Mutating a minibinder against glutathione S-transferase 8

The target is glutathione S-transferase 8 from Obtectomera, the group that includes most moths and butterflies; the chain shown may be one domain of it.

Target sequence: MVLKLYYDLMSQPSRVLYILLKTMKYDFEPKYVNLRKAEHYSEDFTKVNRMQRVPVIDHNGFILTESIAILKYLSRENVIAESLYSKESKLQARIEEFLEWQHIGLRLHCAMYFRVVHMDPILTGRKSDEKTIQGYKRRMMMALDDFDTKWLGRGTAFIVGETPTVADLVAACELEQPRMAGFEPKDHFPNIAAWWPKVRDHFAPHYEDAHVILNKIINKMDRAANSKL

Starting minibinder: MSELIKKYVKILSKFLSKENLDLLVEALVLSERISKLADDDDDDTPFDFLVNILKGNPAVRKIFGLDGLSEEEIKEILEEIKEER

Modelled complex:
Amino acid sequence: MVLKLYYDLMSQPSRVLYILLKTMKYDFEPKYVNLRKAEHYSEDFTKVNRMQRVPVIDHNGFILTESIAILKYLSRENVIAESLYSKESKLQARIEEFLEWQHIGLRLHCAMYFRVVHMDPILTGRKSDEKTIQGYKRRMMMALDDFDTKWLGRGTAFIVGETPTVADLVAACELEQPRMAGFEPKDHFPNIAAWWPKVRDHFAPHYEDAHVILNKIINKMDRAANSKL
Amino acid sequence: MSELIKKYVKILSKFLSKENLDLLVEALVLSERISKLADDDDDDTPFDFLVNILKGNPAVRKIFGLDGLSEEEIKEILEEIKEER
Repeated sequence: MVLKLYYDLMSQPSRVLYILLKTMKYDFEPKYVNLRKAEHYSEDFTKVNRMQRVPVIDHNGFILTESIAILKYLSRENVIAESLYSKESKLQARIEEFLEWQHIGLRLHCAMYFRVVHMDPILTGRKSDEKTIQGYKRRMMMALDDFDTKWLGRGTAFIVGETPTVADLVAACELEQPRMAGFEPKDHFPNIAAWWPKVRDHFAPHYEDAHVILNKIINKMDRAANSKL
Repeated sequence: MSELIKKYVKILSKFLSKENLDLLVEALVLSERISKLADDDDDDTPFDFLVNILKGNPAVRKIFGLDGLSEEEIKEILEEIKEER
């Protein structure tokens, strides 16, 4: 029985699956796909996923894409603890309500801001101008405000209740992306600031391990910004 | 821009319009820069990037303005970038 995870830790949903499998102590074979070298466009990876995106799992020859579909599959296969992805109907519905909302409501805007600042020439062949970047920043700020006030402002410790679920892990990993573009969500959103460390601590040390590359990039950007003074 | 990318610009300039070359060079420089920031870079990042794009399907080549290259031109570029590696 072999589970392969095709991933790059620069990818937010890749980090979700990596952290989750490590937290569950589930044995898997990590299959690194270097997005910066365009390996996701290679002939070899295209045979794995014609959509040319990570993450992808291969579970005993069953290849599955789309990170939320993968989470649902792994829950049905009893890979994910019920505490993190409930099988109780109403609690599962609340988890999935957030998972459906976050595609457009959170991920799109956080990922697009990161993309226009860092990834556009690699992903689209176009370099973004400053007006475009600021437009994406404003849209991201509105999405983060919705998350901060409308999801985290409900009076529960986590998105769905008093203990973390996959919804919290998904959200936490999405929020890390703007940091690589020089934006720190905790400085602007008090409920995010209170909640985020709790999620990071819950998934320690695997959360920290999955973000080593991101943190290296952030640290080098900070040194470069300081040297321009 | 690294010396390797400068060598590749000379090779690519023989096959691409200035506009398409400029776009591809921006992608190469960004790819190399991000790899260095991630501390997982090796010296082959520009080579591997070009190989994966040139050997990619037509939709991939179109993204980077390479859809006008013949199969023979692609083969020639691949051989030349390998020699300059």

The structures and binding effects below are all computed rather than measured, so however plausible they look, they are only predictions.

Trial 1 makes S31Y/D40Y in the template, meaning the best design so far, here the starting one. Ser31, on the binder's helix 2, hydrogen-bonds through its side chain to the backbone of the target's Arg36, and Asp40, in the loop after that helix, forms a salt bridge with the same arginine. The double mutant is less likely to bind, by the model, and the template stays. Both tyrosines still touch Arg36, and Tyr40 also reaches the target's Ile213, while the binder's Ser35 gains a hydrogen bond to Arg36. Losing Ser31's hydrogen bond to a much bulkier side chain may be part of the cause.

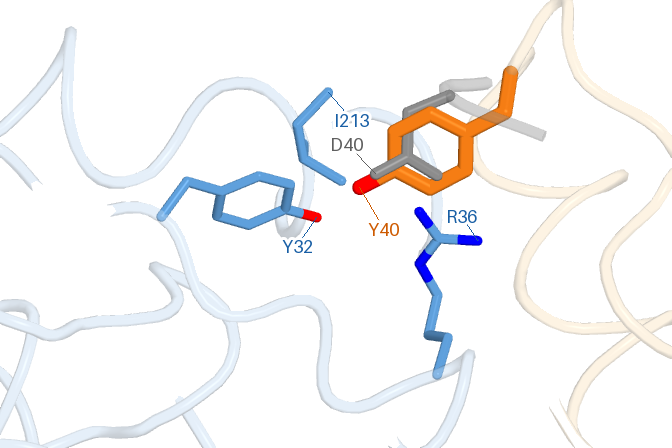
Close-up of D40Y, with the old side chain gray, the new one orange, and the target's Tyr32, Arg36 and Ile213 blue. Dashes in these pictures mark polar contacts in a single prediction; the text follows the consensus of the predictions, so the two can differ.

Trial 2 makes D39Q/F49K. Asp39, in the same loop, touches the target's Lys216 and Lys220 and forms a salt bridge with Lys220; Phe49, on helix 3, lies against the target's Lys37 and Ala38. Predicted binding is reduced, and the template is kept. Gln39 now contacts only Lys220, and Lys49 only Lys37. The second change probably hurts, since it trades an aromatic ring for a positive charge beside a target lysine.

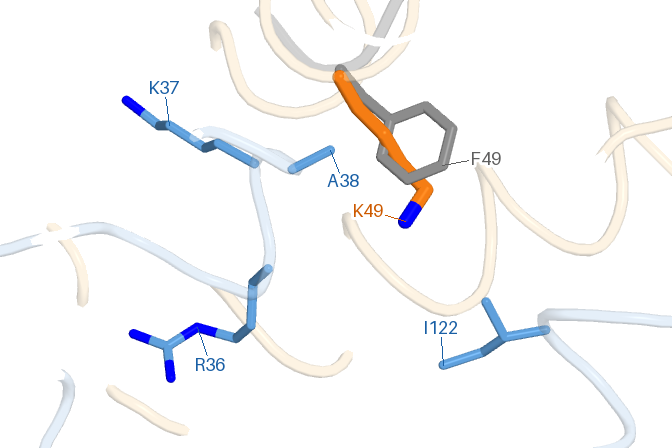
Close-up of F49K, with the target's Arg36, Lys37, Ala38 and Ile122.

Trial 3 makes I34G/F64Y. Ile34, on helix 2, rests on the target's Arg36, and Phe64, on helix 4, covers the target's Tyr41 and Ile122. This pair is predicted to diminish binding severely, so the template does not change. The model no longer places the binder with confidence, and new contacts cannot be read. Glycine has no side chain to replace isoleucine's hydrophobic surface, which may be much of the problem.

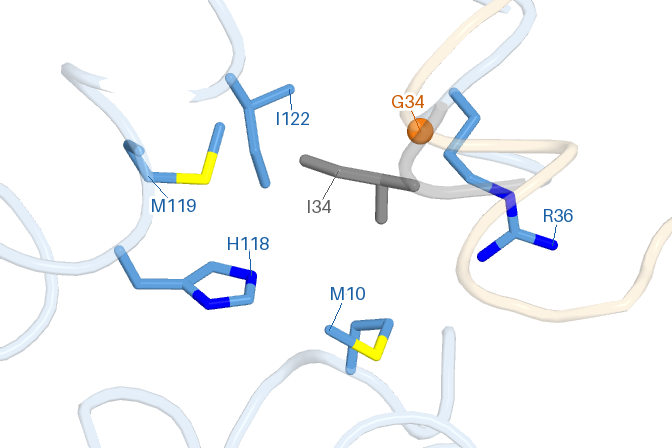
Close-up of I34G, with the target's Met10, Arg36, His118, Met119 and Ile122.

Trial 4 makes E26I/L37N, both on helix 2. Glu26 sits at the edge, only just near the target's Pro121, whereas Leu37 contacts the target's Ile217 and Lys220. By the model, the mutant is less likely to bind, and the template stands. Ile26 gains contact with the target's Ile122 and Leu123, the binder's Asp42 now touches Lys37, and Asn37 keeps both of leucine's partners. A polar amide is probably a poorer match for Ile217 than leucine, even with the same neighbors.

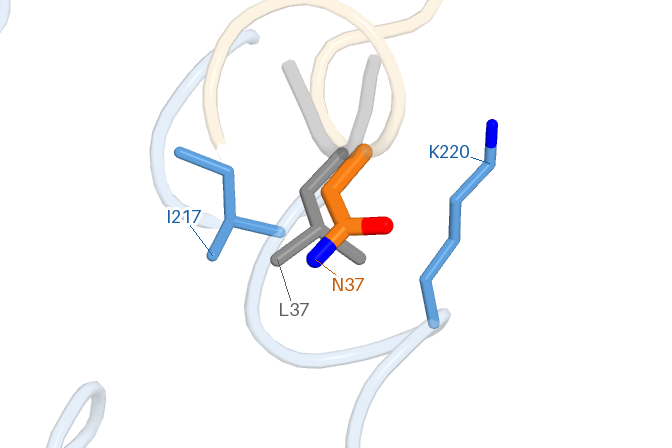
Close-up of L37N, with the target's Ile217 and Lys220.

Trial 5 makes F49T/F64Y, changing the helix 3 phenylalanine on Lys37 and Ala38 and the helix 4 phenylalanine on Tyr41 and Ile122. Binding is predicted to weaken, and the mutations are not carried forward. Thr49 keeps Lys37 but loses Ala38, and Tyr64 touches the target's Leu123 instead of its former partners. Elsewhere the binder's Ile34 reaches Ile122, Ala38 reaches Arg36, and Asp40 hydrogen-bonds to the target's Asn34. Threonine is perhaps too small to fill phenylalanine's place.

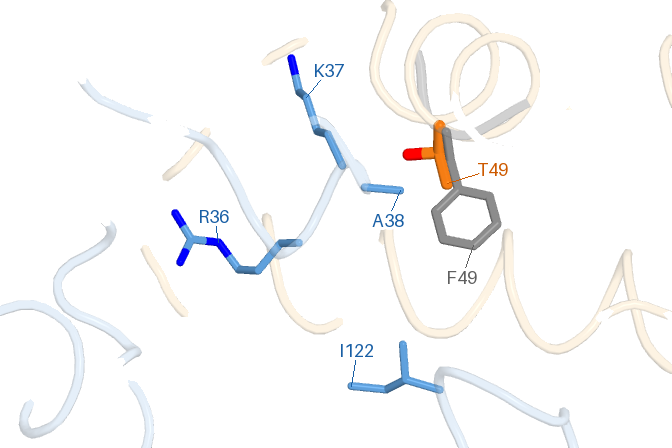
Close-up of F49T, with the target's Arg36, Lys37, Ala38 and Ile122.

Trial 6 makes V60T/I63R on helix 4, where both original residues lie against the target's Tyr41. The pair is predicted to boost binding, and the double mutant becomes the new template. Thr60 keeps Tyr41 and adds a hydrogen bond to the target's Gln52. Arg63 also keeps Tyr41, hydrogen-bonding to it and to the backbone of Leu123, and the binder's Leu23 now touches Gly125. The likely gain is polar side chains that can hydrogen-bond while still covering Tyr41.

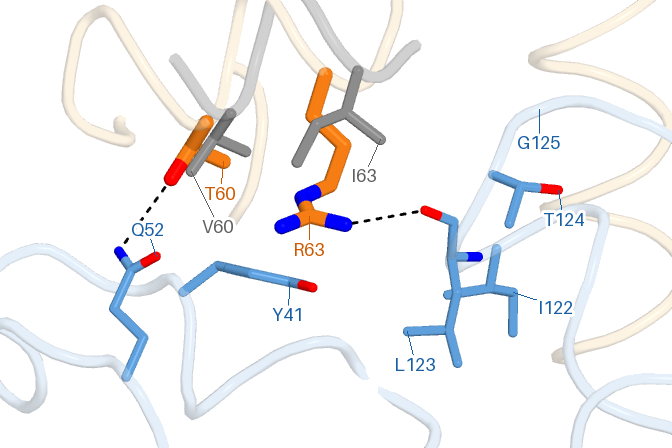
Close-up of V60T and I63R, with the target's Tyr41, Gln52, Ile122, Leu123, Thr124 and Gly125.

Trial 7 makes L30Y/N52Q. Leu30, on helix 2, touches the target's His118, Met119, Pro121 and Ile122; Asn52, on helix 3, contacts Ala38 and hydrogen-bonds through its side chain to the backbone of Lys37. Predicted binding is reduced, and the template from trial 6 remains. Tyr30 touches Phe114 and His118, and Gln52 touches Ala38, Glu39 and Ser42 without the hydrogen bond. Contacts from the binder's Leu23, Arg63 and Phe64 also thin out. The missing Asn52 hydrogen bond is a plausible cause, though L30Y may share the blame.

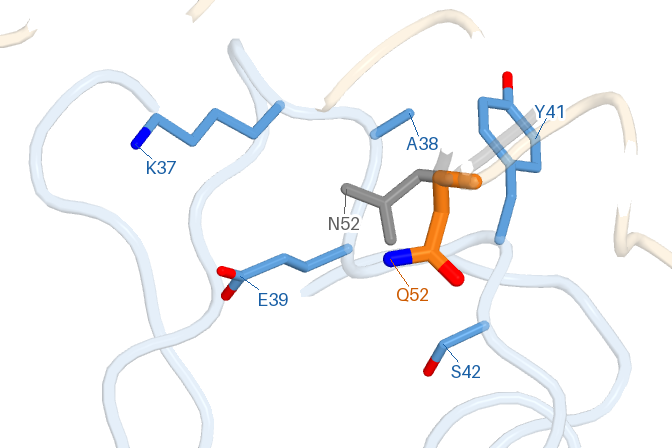
Close-up of N52Q, with the target's Lys37, Ala38, Glu39, Tyr41 and Ser42.

Trial 8 makes E26R/N57P. Glu26 comes only marginally near the target's Pro121 and Lys127, and Asn57, in the loop before helix 4, is just as loosely placed near Thr46 and Gln52. Predicted binding is improved, and this design is the template from here on. Arg26 rests on Leu123, Pro57 on Glu43 and Thr46, and Thr60 gains a hydrogen bond to the backbone of Tyr41, although Leu23 and Leu30 lose some contacts. Proline's rigid ring may suit this loop, but the trial cannot separate it from E26R.

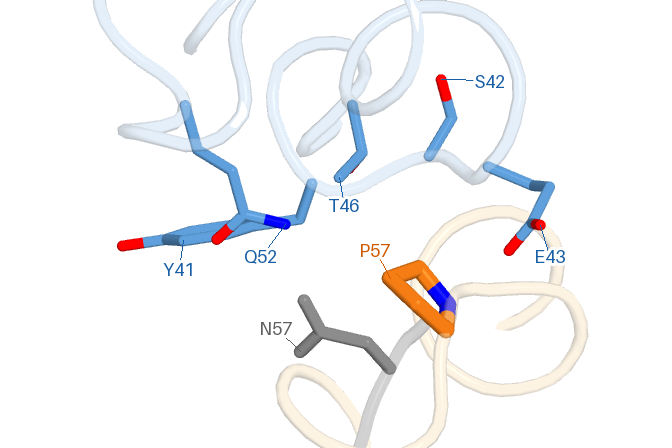
Close-up of N57P, with the target's Tyr41, Ser42, Glu43, Thr46 and Gln52.

Trial 9 makes L30I/L37V on helix 2. In the template Leu30 touches the target's Ile122, and Leu37 touches Ile217 and Lys220. The model expects weaker binding, and the template holds. Ile30 adds Leu123 and Val37 keeps its partners, but the binder's Lys36 loses its backbone hydrogen bond to Lys220, and Ala38 loses Ile217. Valine's shorter side chain may fill the space beside Ile217 less well.

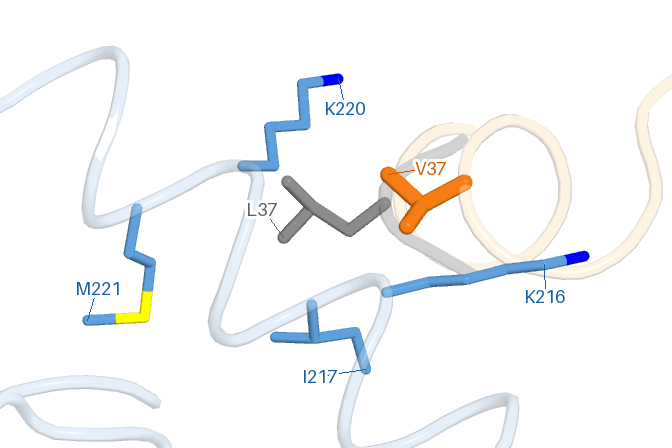
Close-up of L37V, with the target's Lys216, Ile217, Lys220 and Met221.

Trial 10 makes F49Q/F64E, replacing the phenylalanine on Lys37 and Ala38 and the one on Tyr41. The mutant is far less likely to bind, by the model, and is dropped. No reliable placement of the binder remains, so its contacts cannot be compared. Replacing two aromatic rings with polar groups, one of them charged, probably removes too much hydrophobic surface.

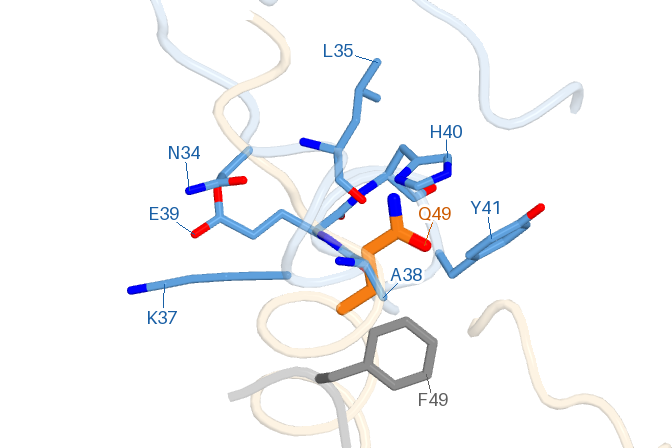
Close-up of F49Q, laid onto the earlier design's pose, with the target's Asn34, Leu35, Lys37, Ala38, Glu39, His40 and Tyr41.

Trial 11 makes N52L/R63I. Asn52 touches Ala38 and Ser42 and hydrogen-bonds to the backbone of Lys37; Arg63 lies against Tyr41. Together the mutations are predicted to diminish binding, leaving the template as it was. Leu52 touches more of the target, adding Glu39 and Tyr41, and Ile63 keeps Tyr41. Asp40 gains a hydrogen bond to the target's Asn34, but the binder's Asp48 loses its salt bridge with Lys37. Leucine's side chain cannot hydrogen-bond as asparagine's does, which may outweigh the added contact.

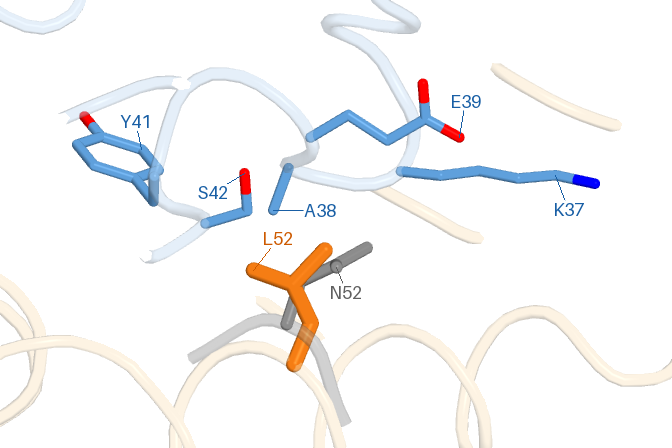
Close-up of N52L, with the target's Lys37, Ala38, Glu39, Tyr41 and Ser42.

Trial 12 makes L37M/R63E, at the leucine on Ile217 and Lys220 and the arginine on Tyr41. Predicted binding is reduced once more, and the template is unchanged. Met37 adds the target's Met221, and Arg26 gains contact with Thr124 and a hydrogen bond to its backbone. Glu63, however, hardly meets Tyr41, Pro57 loses Glu43, and Thr60 loses its hydrogen bond to the backbone of Tyr41. The charge reversal at 63 is a likely contributor.

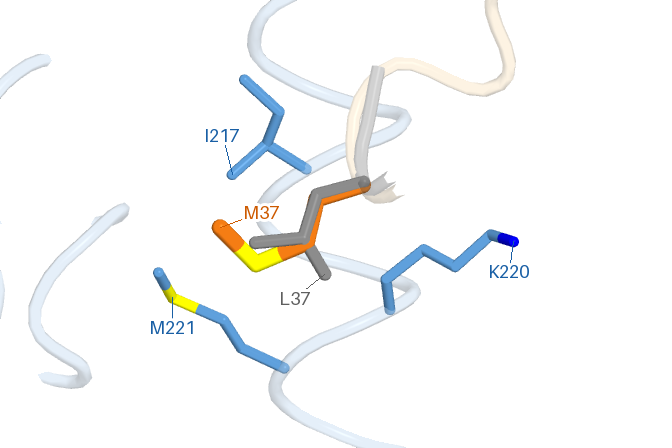
Close-up of L37M, with the target's Ile217, Lys220 and Met221.

Trial 13 makes L37Y/N52Q, again at the leucine on Ile217 and Lys220 and the asparagine bonded to the backbone of Lys37. The pair is predicted to diminish binding sharply, and the template stays in place. Tyr37 keeps its partners and adds Met221, Leu30 regains Met119, and Gln52 touches Ala38 and Glu39 but loses the hydrogen bond. That loss may matter, yet the contacts do not explain so large a drop.

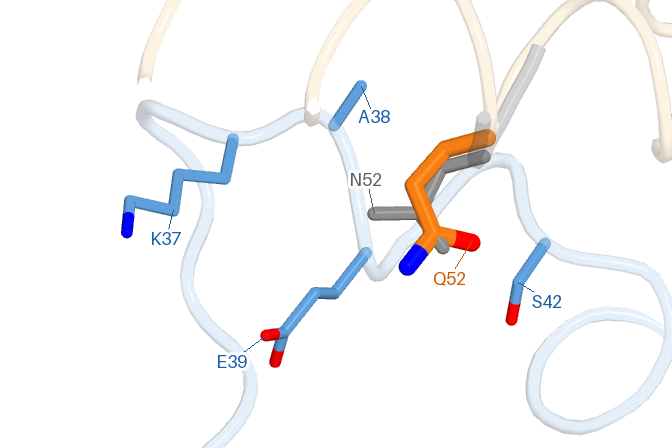
Close-up of N52Q, with the target's Lys37, Ala38, Glu39 and Ser42.

Trial 14 makes D39Y/D40S in the loop after helix 2, where Asp39 forms a salt bridge with Lys220 and Asp40 one with Arg36. Predicted binding is essentially unchanged, and the template is retained. Tyr39 touches Arg36 and Ile213, Ser40 has no lasting contact, and Ser35 gains a hydrogen bond to Arg36. The tyrosine's new contacts may offset the lost charge pairs.

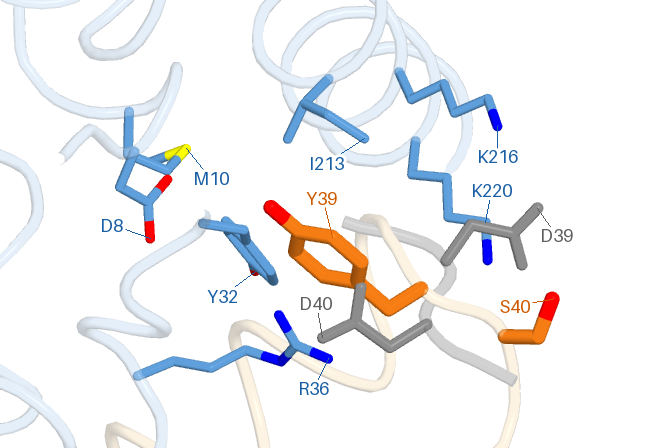
Close-up of D39Y and D40S, with the target's Asp8, Met10, Tyr32, Arg36, Ile213, Lys216 and Lys220.

Trial 15 makes R26K/D39Y, at the arginine on Leu123 and the aspartate paired with Lys220. By the model, the mutant is about as likely to bind as the template, which is kept. Lys26 touches Leu123 and Thr124 and hydrogen-bonds to the backbone of Leu123. Tyr39 again meets Arg36 and Ile213, while Asp40 switches its salt bridge from Arg36 to Lys220. Lysine keeps arginine's positive charge, which may be why position 26 accepts it.

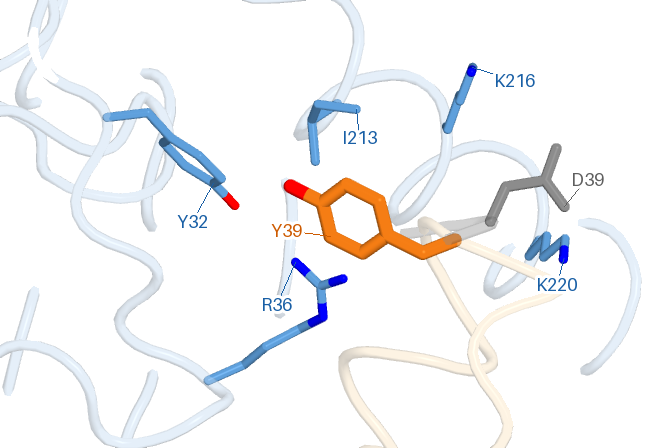
Close-up of D39Y, with the target's Tyr32, Arg36, Ile213, Lys216 and Lys220.

Trial 16 makes A27G/S35G on helix 2. Ala27 has no steady contact with the target, and Ser35 only skirts Arg36. The pair is predicted to boost binding, and it enters the template. Neither glycine gains a contact of its own. Instead, Ser31 adds a backbone hydrogen bond to Arg36, and Arg33 hydrogen-bonds to His118, while Leu30 loses Ile122 and Asp42 loses its salt bridge with Lys37. The smaller glycines may let helix 2 settle differently, but the contacts alone do not settle the matter.

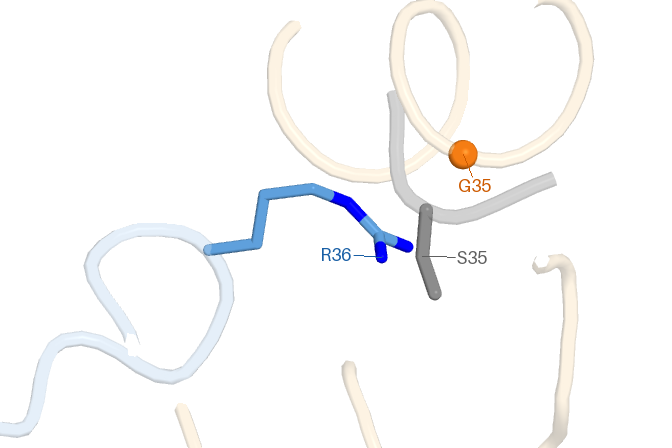
Close-up of S35G, with the target's Arg36.

Trial 17 makes G35W/A38M. Gly35 is only loosely near Arg36, and Ala38, at the end of helix 2, touches Ile217. Binding is predicted to fall steeply, and the template is left alone. Trp35 still scarcely meets Arg36, while Met38 touches Arg36, Ile213 and Ile217. Asp42 regains its salt bridge with Lys37, but Ser31 loses its contacts with Arg36, and Arg33 its hydrogen bond to His118. Two large side chains probably crowd this stretch of helix.

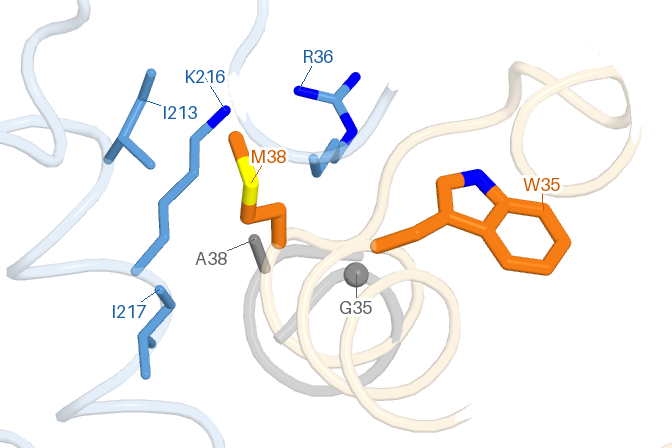
Close-up of G35W and A38M, with the target's Arg36, Ile213, Lys216 and Ile217.

The best design overall is therefore the one from trial 16, carrying V60T/I63R, E26R/N57P and A27G/S35G. It is predicted to bind far better than the starting design.

Final minibinder: MSELIKKYVKILSKFLSKENLDLLVRGLVLSERIGKLADDDDDDTPFDFLVNILKGPPATRKRFGLDGLSEEEIKEILEEIKEER

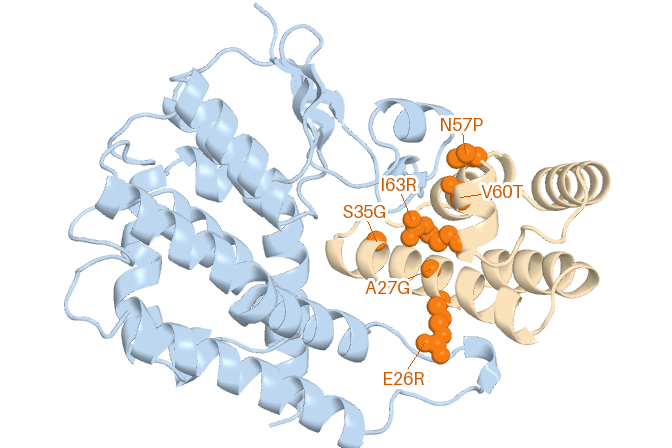
The whole final complex, with the target pale blue, the binder pale orange, and the side chains that differ from the start shown as orange spheres.

What does this target want from a binder? The predictions favor hydrophobic side chains at a few anchor positions. Leucine at 37, against the target's Ile217 and Lys220, is favored over asparagine, valine, methionine and tyrosine, and phenylalanine at 49, against Lys37 and Ala38, over lysine, threonine and glutamine. Leu30, Ile34 and Phe64 look similar, with less evidence. All these replacements were tested in pairs, so no single one is proven harmful.

Polar groups are favored where they have a definite partner. Asn52 bonds to the backbone of Lys37, and neither glutamine nor leucine keeps that bond. Around Tyr41, threonine at 60 and arginine at 63 are favored as a pair, and isoleucine or glutamate at 63 appears only in weaker designs. A positive charge at 26 and proline at 57 also came in together, and lysine seems to serve at 26 as well as arginine.

The acidic loop faces a basic patch of the target, Arg36, Lys37 and Lys220, so negative charge makes sense there. It is not strictly required, because D39Y is tolerated twice, once alongside D40S. Small residues are favored at 27 and 35, for reasons the contacts leave open.

What to avoid, on these predictions, is a positive charge facing Lys37, polar replacements for the buried phenylalanines, and bulk added at 31, 35 or 38. A new contact is not a gain in itself: several weaker designs touch more of the target at the mutated position, yet lose a hydrogen bond or salt bridge elsewhere.